Substitutions in a minibinder against a bacterial STAS/SEC14 domain-containing protein

Our target is a bacterial STAS/SEC14 domain-containing protein, with this sequence: MNHQQLWVEPVGRIITARIRGKCTEEILRECQDRVVELVKDTQQVKVLYDALEMEDPGVQLAILQQNMDSDAWKKYGPIPLRRAILVPNTRIAFLARLAFGQFGEGTYRVFYNDLTQAVVWLEERN

Our starting binder has 64 residues: MTKEELIKLAKEAAAKGWKTELVDFPEDGRLLLVYVNPETNYIEIYLYDEKEKKLETAKVPYHQ

Structure prediction before any mutation:
């Protein structure tokens, strides 16, 4: 796994997860694991997913993300994450809604190439 | 399905009171339609590509 393809760090009060280039099942699972670990360690529940430089991961990986969240919900109950998804185009926006849409609009929002608005939305009052 | 037909579908969903989002990203030539269908408990997602004249669809189970 190329470490340059996945970057997951706390940046202020926001967990930032960035994928560049080809997204694989291994990258997506590692991204999820590292986000969960940071939620536990920092108690932060605001996540920015930066997909601006991510290649099209395909429908199957969007379904994998959906399944990982569904499995976590069944096992642990609702996870109160607030997720901003920063996308480069409508294709990635479509996949983001497939991956994250099951829990409704209050849990995520898609931002087309607009980091500033993504951060503003994440930092609005709960 | 044409762009106009997708817009009509969006209007029909909204007229039924369904929570509906229609997004036009001019830079990539695509139209995205998302709505919650309360009759089925699915979120229905449509992506129309104007250049390729292709429609891609997906359904997402809605957790109640």
């Amino acid at each position: 796994m190329n470490h340059q393809q996945l970057w997951v760090e706390p940046v202020g009060r926001i967990i930032t997860a960035r994928i560049r280039g080809k997204c694989t099942e291994e990258i997506l699972r590692e991204c999820q694991d590292r986000v969960v670990e940071l939620v536990k360690d920092t108690q932060q529940v605001k996540v920015l997913y930066d997909a601006l430089e991510m290649e099209d991961p395909g429908v199957q990986l969007a379904i994998l993300q959906q399944n990982m969240d569904s499995d976590a919900w069944k096992k642990y109950g609702p996870i109160p994450l607030r997720r901003a998804i920063l996308v480069p185009n409508t294709r990635i926006a479509f996949l983001a809604r497939l991956a994250f849409g099951q829990f409704g609009e209050g849990t995520y929002r898609v931002f087309y190439n607009d980091l500033t608005q993504a951060v503003v939305w994440l930092e609005e009052r709960n | 399905m044409t762009k106009e037909e997708l817009i009509k579908l969006a209007k029909e969903a909204a007229a039924k009171g369904w929570k509906t989002e229609l997004v036009d990203f001019p830079e990539d030539g695509r139209l995205l339609l998302v709505y919650v269908n309360p009759e089925t408990n699915y979120i229905e997602i449509y992506l129309y590509d104007e250049k390729e004249k292709k429609l891609e669809t997906a359904k997402v189970p809605y957790h109640q």

The site centres on a target helix carrying Thr90, Arg91, Phe94, Arg97 and Leu98. The binder lays its strands across it, with Leu32, Ile45, Leu47 and Ala58 gathered around target Phe94. Binder Lys19, Glu21 and Glu56 form salt bridges with target Glu105, Arg97 and Arg91, respectively.

Every structure here, and every gain, loss or tie, is computed rather than measured. We build each variant on the best binder so far, the reference, and compare the two.

1. We begin with Lys19Leu and Glu56Asp. Lys19 pairs with target Glu105, while Glu56 pairs with target Arg91 and touches Phe94. Adding these substitutions to the binder should make predicted binding far weaker, so the reference stays. The variant has no reliable pose. Leucine removes a charge and aspartate shortens a reach, so both salt bridges may suffer, but we cannot separate the effects.

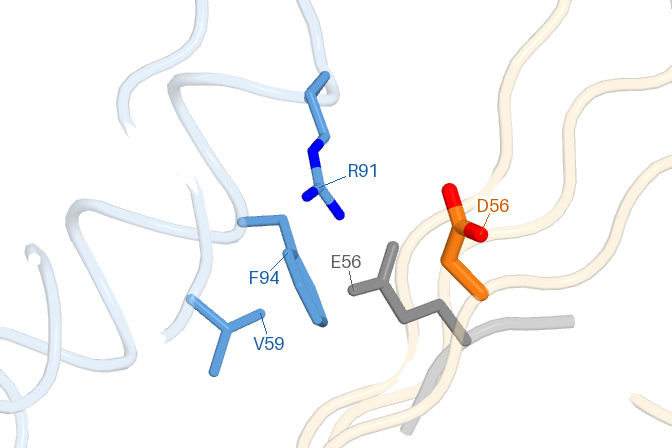
Glu56Asp beside target Val59, Arg91 and Phe94, with the old side chain gray, the new one orange and the target's residues blue. The close-ups each come from a single predicted structure, whose polar contacts are dashed; the description keeps to bonds found in a majority of the models.

2. Leu32Ala changes a residue on the binder's second strand that rests against target Phe94. In this variant, the modelled bond with the target is far weaker than in the reference, and we keep leucine. No dependable pose emerges. Alanine probably leaves a hollow beside the aromatic ring.

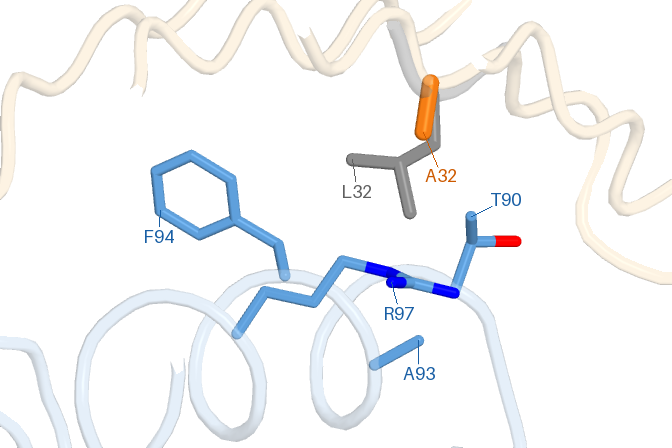
Leu32Ala, laid onto the reference pose, with target Thr90, Ala93, Phe94 and Arg97.

3. Now take Phe25Met with Leu32Trp. Phe25, in a binder loop, touches target Thr90 and Tyr112, and Leu32 meets target Phe94. From what the model says, the pair likely diminishes binding greatly, and we discard it. The binder's placement is uncertain. Tryptophan may be too bulky for the space leucine fills, though methionine could contribute.

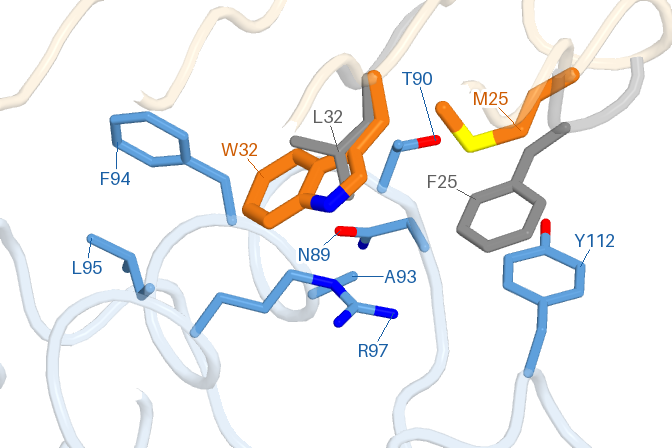
Leu32Trp and Phe25Met, laid onto the reference pose, near target Thr90, Ala93, Phe94 and Tyr112.

4. Ala58Asp sits on the fourth strand, where alanine lies against target Phe94 and Leu98. In silico, it should lower affinity for the target sharply, so alanine stays. We have no trustworthy pose, but burying a carboxylate against two hydrophobic side chains would plausibly cost it its water and offer no partner in return.

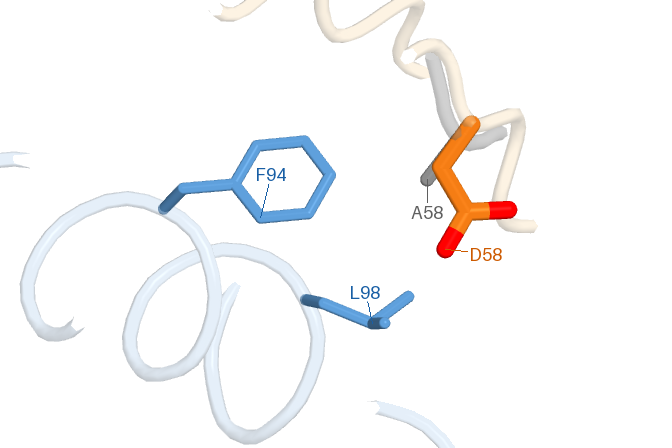
Ala58Asp, superimposed on the reference pose, with target Phe94 and Leu98.

5. Phe25Ser comes with Val60Tyr. Phe25 contacts target Thr90 and Tyr112, and Val60, on the fourth strand, contacts target Leu98 and Gln102. The predicted affinity conferred by this pair trails that of the reference by a wide margin, and neither is kept. Without a credible pose, we can only suspect that tyrosine crowds the interface; serine's share is unknown.

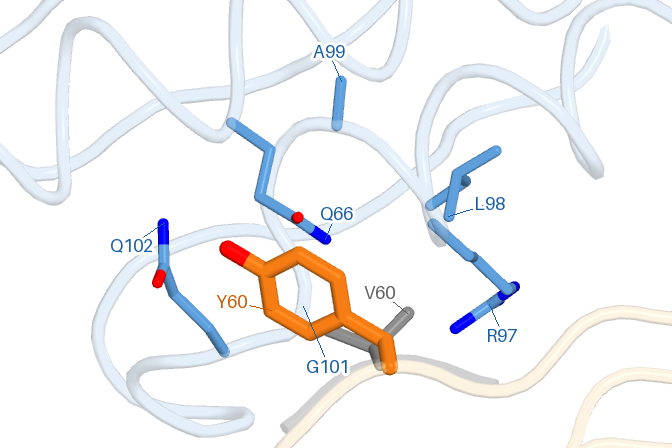
Val60Tyr, laid onto the reference pose, near target Gln66, Leu98, Gly101 and Gln102.

6. Phe25Asp, on its own, replaces that same ring against target Thr90 and Tyr112. Adding it is expected to make binding tighter, and this becomes the reference. Asp25 touches only Thr90. Binder Val60 gains target Gly101, while binder Asp28 and Ala58 lose their packing against Thr90 and Leu98, respectively. The ring appears dispensable, but these contacts don't explain the gain.

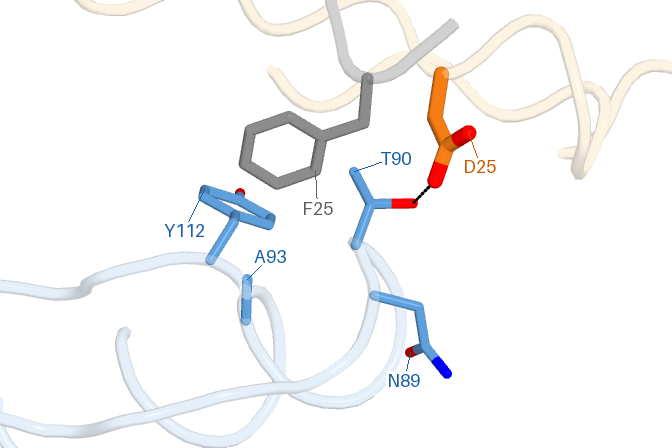
Phe25Asp with target Asn89, Thr90, Ala93 and Tyr112.

7. Ile45Leu alters a third-strand residue facing target Phe94, Arg97 and Leu98. In this variant, the computed bond with the target is stronger than in the reference, so we carry it forward. Leucine keeps the same partners. Binder Val23 picks up target Tyr112 and Ala58 regains Leu98, although binder His63 loses target Trp73. Moving the side chain's branch outward probably lets the sheet settle better on the helix.

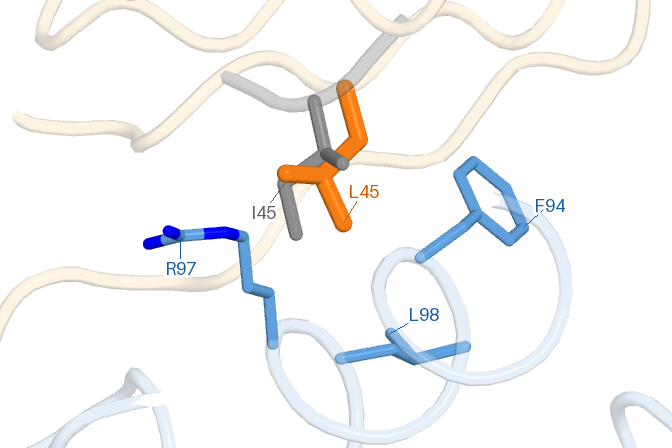
Ile45Leu with target Phe94, Arg97 and Leu98.

8. Next are Glu27Lys and Ile43Met. Glu27, in a loop, has no lasting target contact, and Ile43, on the third strand, touches target Gly101. From what the model says, the pair likely enhances binding, and both join the reference. Met43 keeps Gly101 and also reaches target Arg97, while Lys27 remains unengaged. Methionine's longer, flexible chain is a plausible cause, but the charge reversal may also matter.

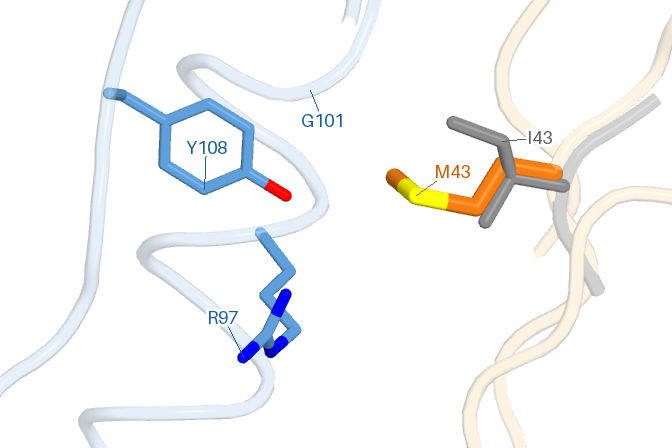
Ile43Met with target Arg97, Gly101 and Tyr108.

9. Pro38Lys changes a loop residue with no persistent target contact. In silico, it should not appreciably alter affinity, and the reference stands. Lysine finds no partner either, which probably explains the tie.

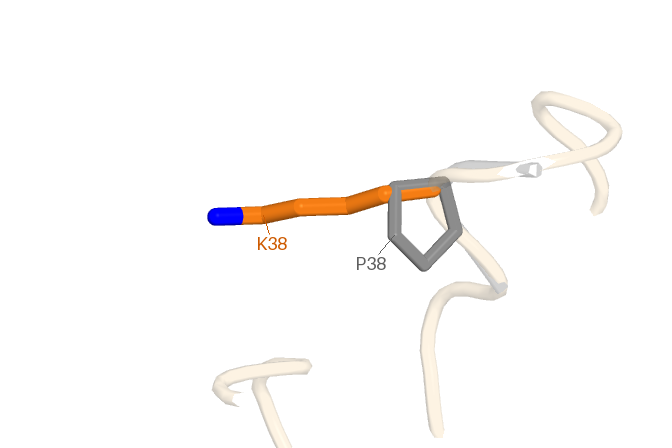
Pro38Lys, with no target residue near enough to draw.

10. Leu47Phe is on the third strand, where leucine meets target Thr90, Arg91 and Phe94. The modelled affinity it confers trails that of the reference, so leucine remains. Phenylalanine touches the same residues, but binder Arg30 loses its packing against target Arg91, as does Lys19 against Glu105. The larger ring may nudge the surfaces out of register.

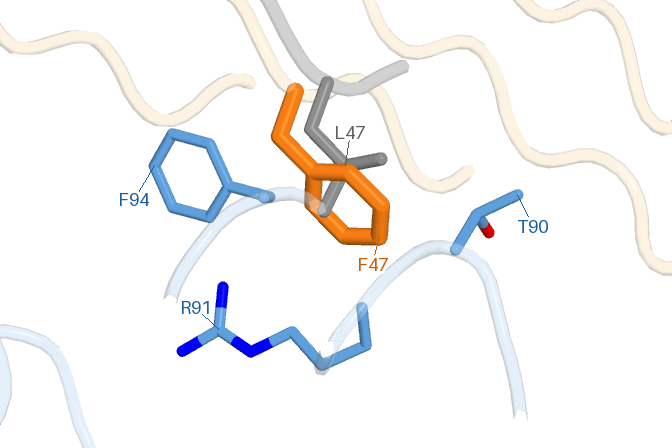
Leu47Phe with target Thr90, Arg91 and Phe94.

11. Consider Lys19Glu with Val23Ile. Lys19 forms its salt bridge from a loop to target Glu105, and Val23, on the first strand, touches target Thr90 and Tyr112. Adding the pair is predicted to make binding weaker, and we leave it behind. Glu19 now places a negative charge near Glu105, and Ile23 retains only Tyr112. Repulsion is a reasonable explanation, though neither substitution is tested alone.

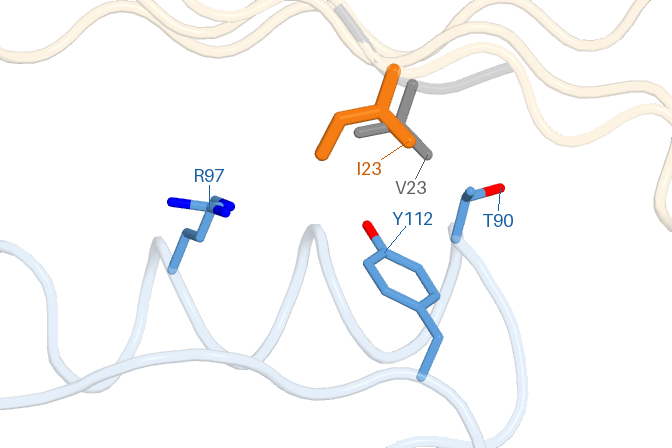
Val23Ile with target Thr90, Arg97 and Tyr112.

12. Asp25Tyr, Thr57Ile and His63Met arrive together. Asp25 now only grazes target Asn89 and Thr90, and fourth-strand Thr57 grazes target Phe94. His63, in a loop, touches target Trp73, Gln102 and Phe103, with a hydrogen bond between its backbone and that of Gln102. In this variant, the predicted bond with the target is stronger than in the reference, and we adopt all three. Tyr25 lies against target Asn89, Thr90 and Tyr112, and its backbone hydrogen-bonds to Thr90. Met63 keeps Trp73, Phe103 and the backbone bond, while Ile57 makes no stable contact. Binder Pro26 gains Tyr112, and binder Asp28 and Arg30 gain packing against Thr90 as Val23 loses it. A better-seated loop around Tyr25 may be responsible, but we cannot credit one substitution.

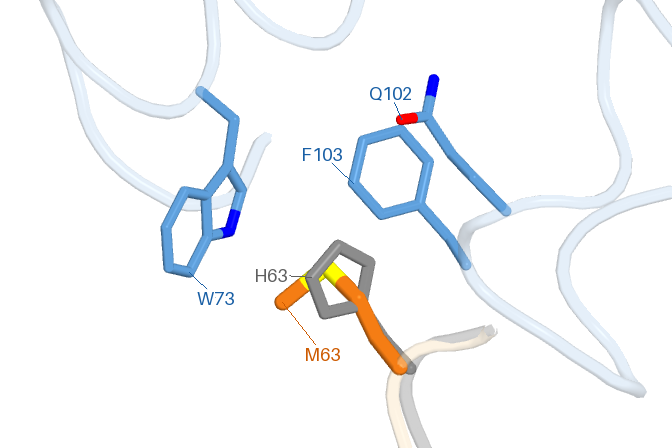
His63Met with target Trp73, Gln102 and Phe103.

13. Arg30Gln replaces a second-strand residue lying along target Thr90 and Arg91. From what the model says, it likely diminishes binding severely, so arginine stays. Glutamine keeps Thr90 and hydrogen-bonds to the backbone of Arg91. However, binder Leu32, Met43 and Leu45 lose target Thr90, Arg97 and Leu98, respectively. The new hydrogen bond apparently cannot repay looser packing across the sheet.

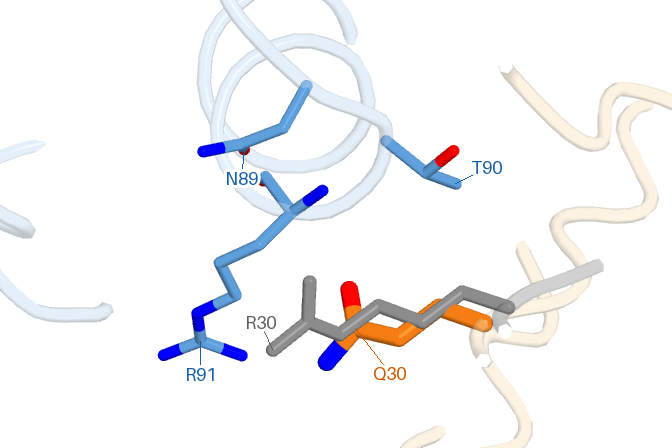
Arg30Gln with target Asn89, Thr90 and Arg91.

14. Here we have Val23Glu, Leu32Val and Ala58Val. Val23 brushes target Thr90 and Arg97, Leu32 sits against target Thr90, Ala93 and Phe94, and Ala58 meets target Phe94 and Leu98. In silico, the trio should lower affinity steeply, and none is kept. Glu23 forms a salt bridge with Arg97 and Val58 adds target Val59, but Val32 only skims the helix. Binder Tyr25 loses its backbone bond, Pro26 loses target Tyr112, and Arg30 loses target Arg91. Shrinking residue 32 is a likely culprit, given Leu32Ala, though the others may share the blame.

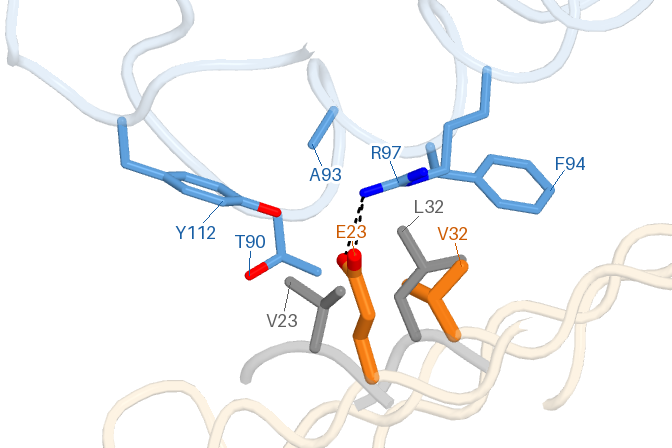
Leu32Val and Val23Glu with target Thr90, Ala93, Phe94, Arg97 and Tyr112.

15. Lys59Glu reverses a charge on the binder's fourth strand, where lysine only glances off target Leu98. The computed affinity it confers falls far behind that of the reference, so we retain lysine. Glutamate touches Leu98 just as lightly, and binder Tyr25 loses its packing against target Thr90. These contacts don't account for so large a drop.

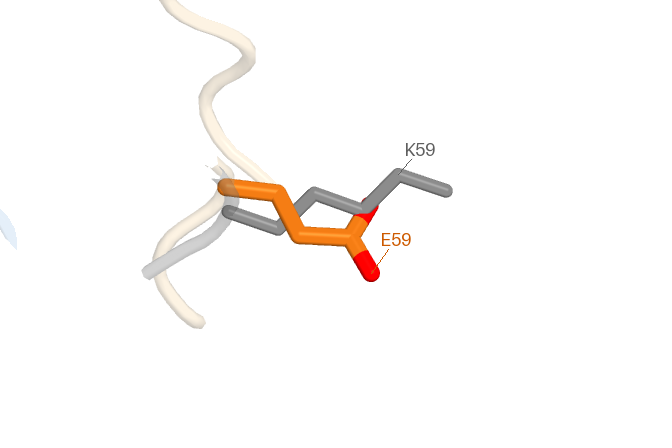
Lys59Glu, with no target residue close enough to show.

16. Pro26Ser is paired with Leu45Ile. Pro26, in a loop, touches target Tyr112, and Leu45 touches target Phe94, Arg97 and Leu98. Adding these is expected to make binding far weaker, and the reference holds. Ser26 contacts target Asn89 and Tyr112 and hydrogen-bonds to Thr90, but binder Asp28 loses its own bonds and packing there. Ile45 loses Leu98. Serine may simply displace Asp28, and the earlier preference for leucine suggests that isoleucine contributes to the loss.

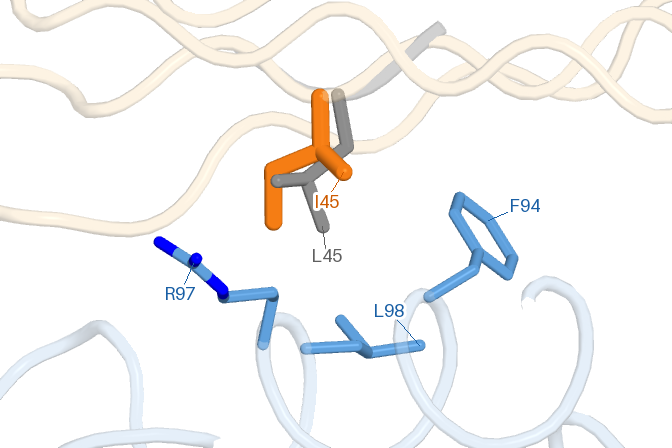
Leu45Ile with target Phe94, Arg97 and Leu98.

The best design overall is variant 12, predicted to bind far better than the start, with a confidently modelled interface. Relative to the start, it carries Phe25Tyr, Glu27Lys, Ile43Met, Ile45Leu, Thr57Ile and His63Met.

Its sequence is: MTKEELIKLAKEAAAKGWKTELVDYPKDGRLLLVYVNPETNYMELYLYDEKEKKLEIAKVPYMQ

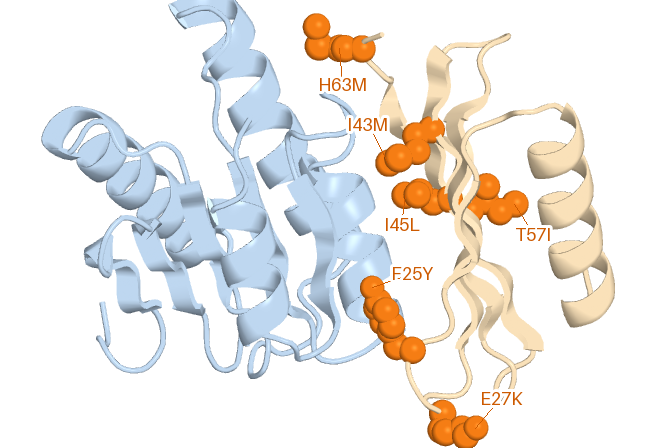
The whole final complex, with the target pale blue, the binder pale orange and the side chains that differ from the start as orange spheres.

So what does this target want? The predictions favor a closely fitted hydrophobic face over target Phe94 and Leu98, with leucines at binder positions 32, 45 and 47, alanine at 58 and valine at 60. Around that face, they favor binder Arg30 along target Thr90 and Arg91, and designs that keep Asp28 bonded to Thr90 and the salt bridges of binder Lys19, Glu21 and Glu56. Binder Tyr25 against target Tyr112, Met43 against Arg97 and Met63 against Trp73 and Phe103 complete the best interface, though each is supported only in combination.

The predictions argue against shrinking binder residue 32, putting an aromatic ring at 47, replacing Arg30 with glutamine, or placing an acid at binder position 58 or 59. More tentatively, they disfavor bulky rings at 32 and 60 and a negative charge facing target Glu105. They also favor preserving the existing fit over gaining a hydrogen bond or salt bridge at its expense.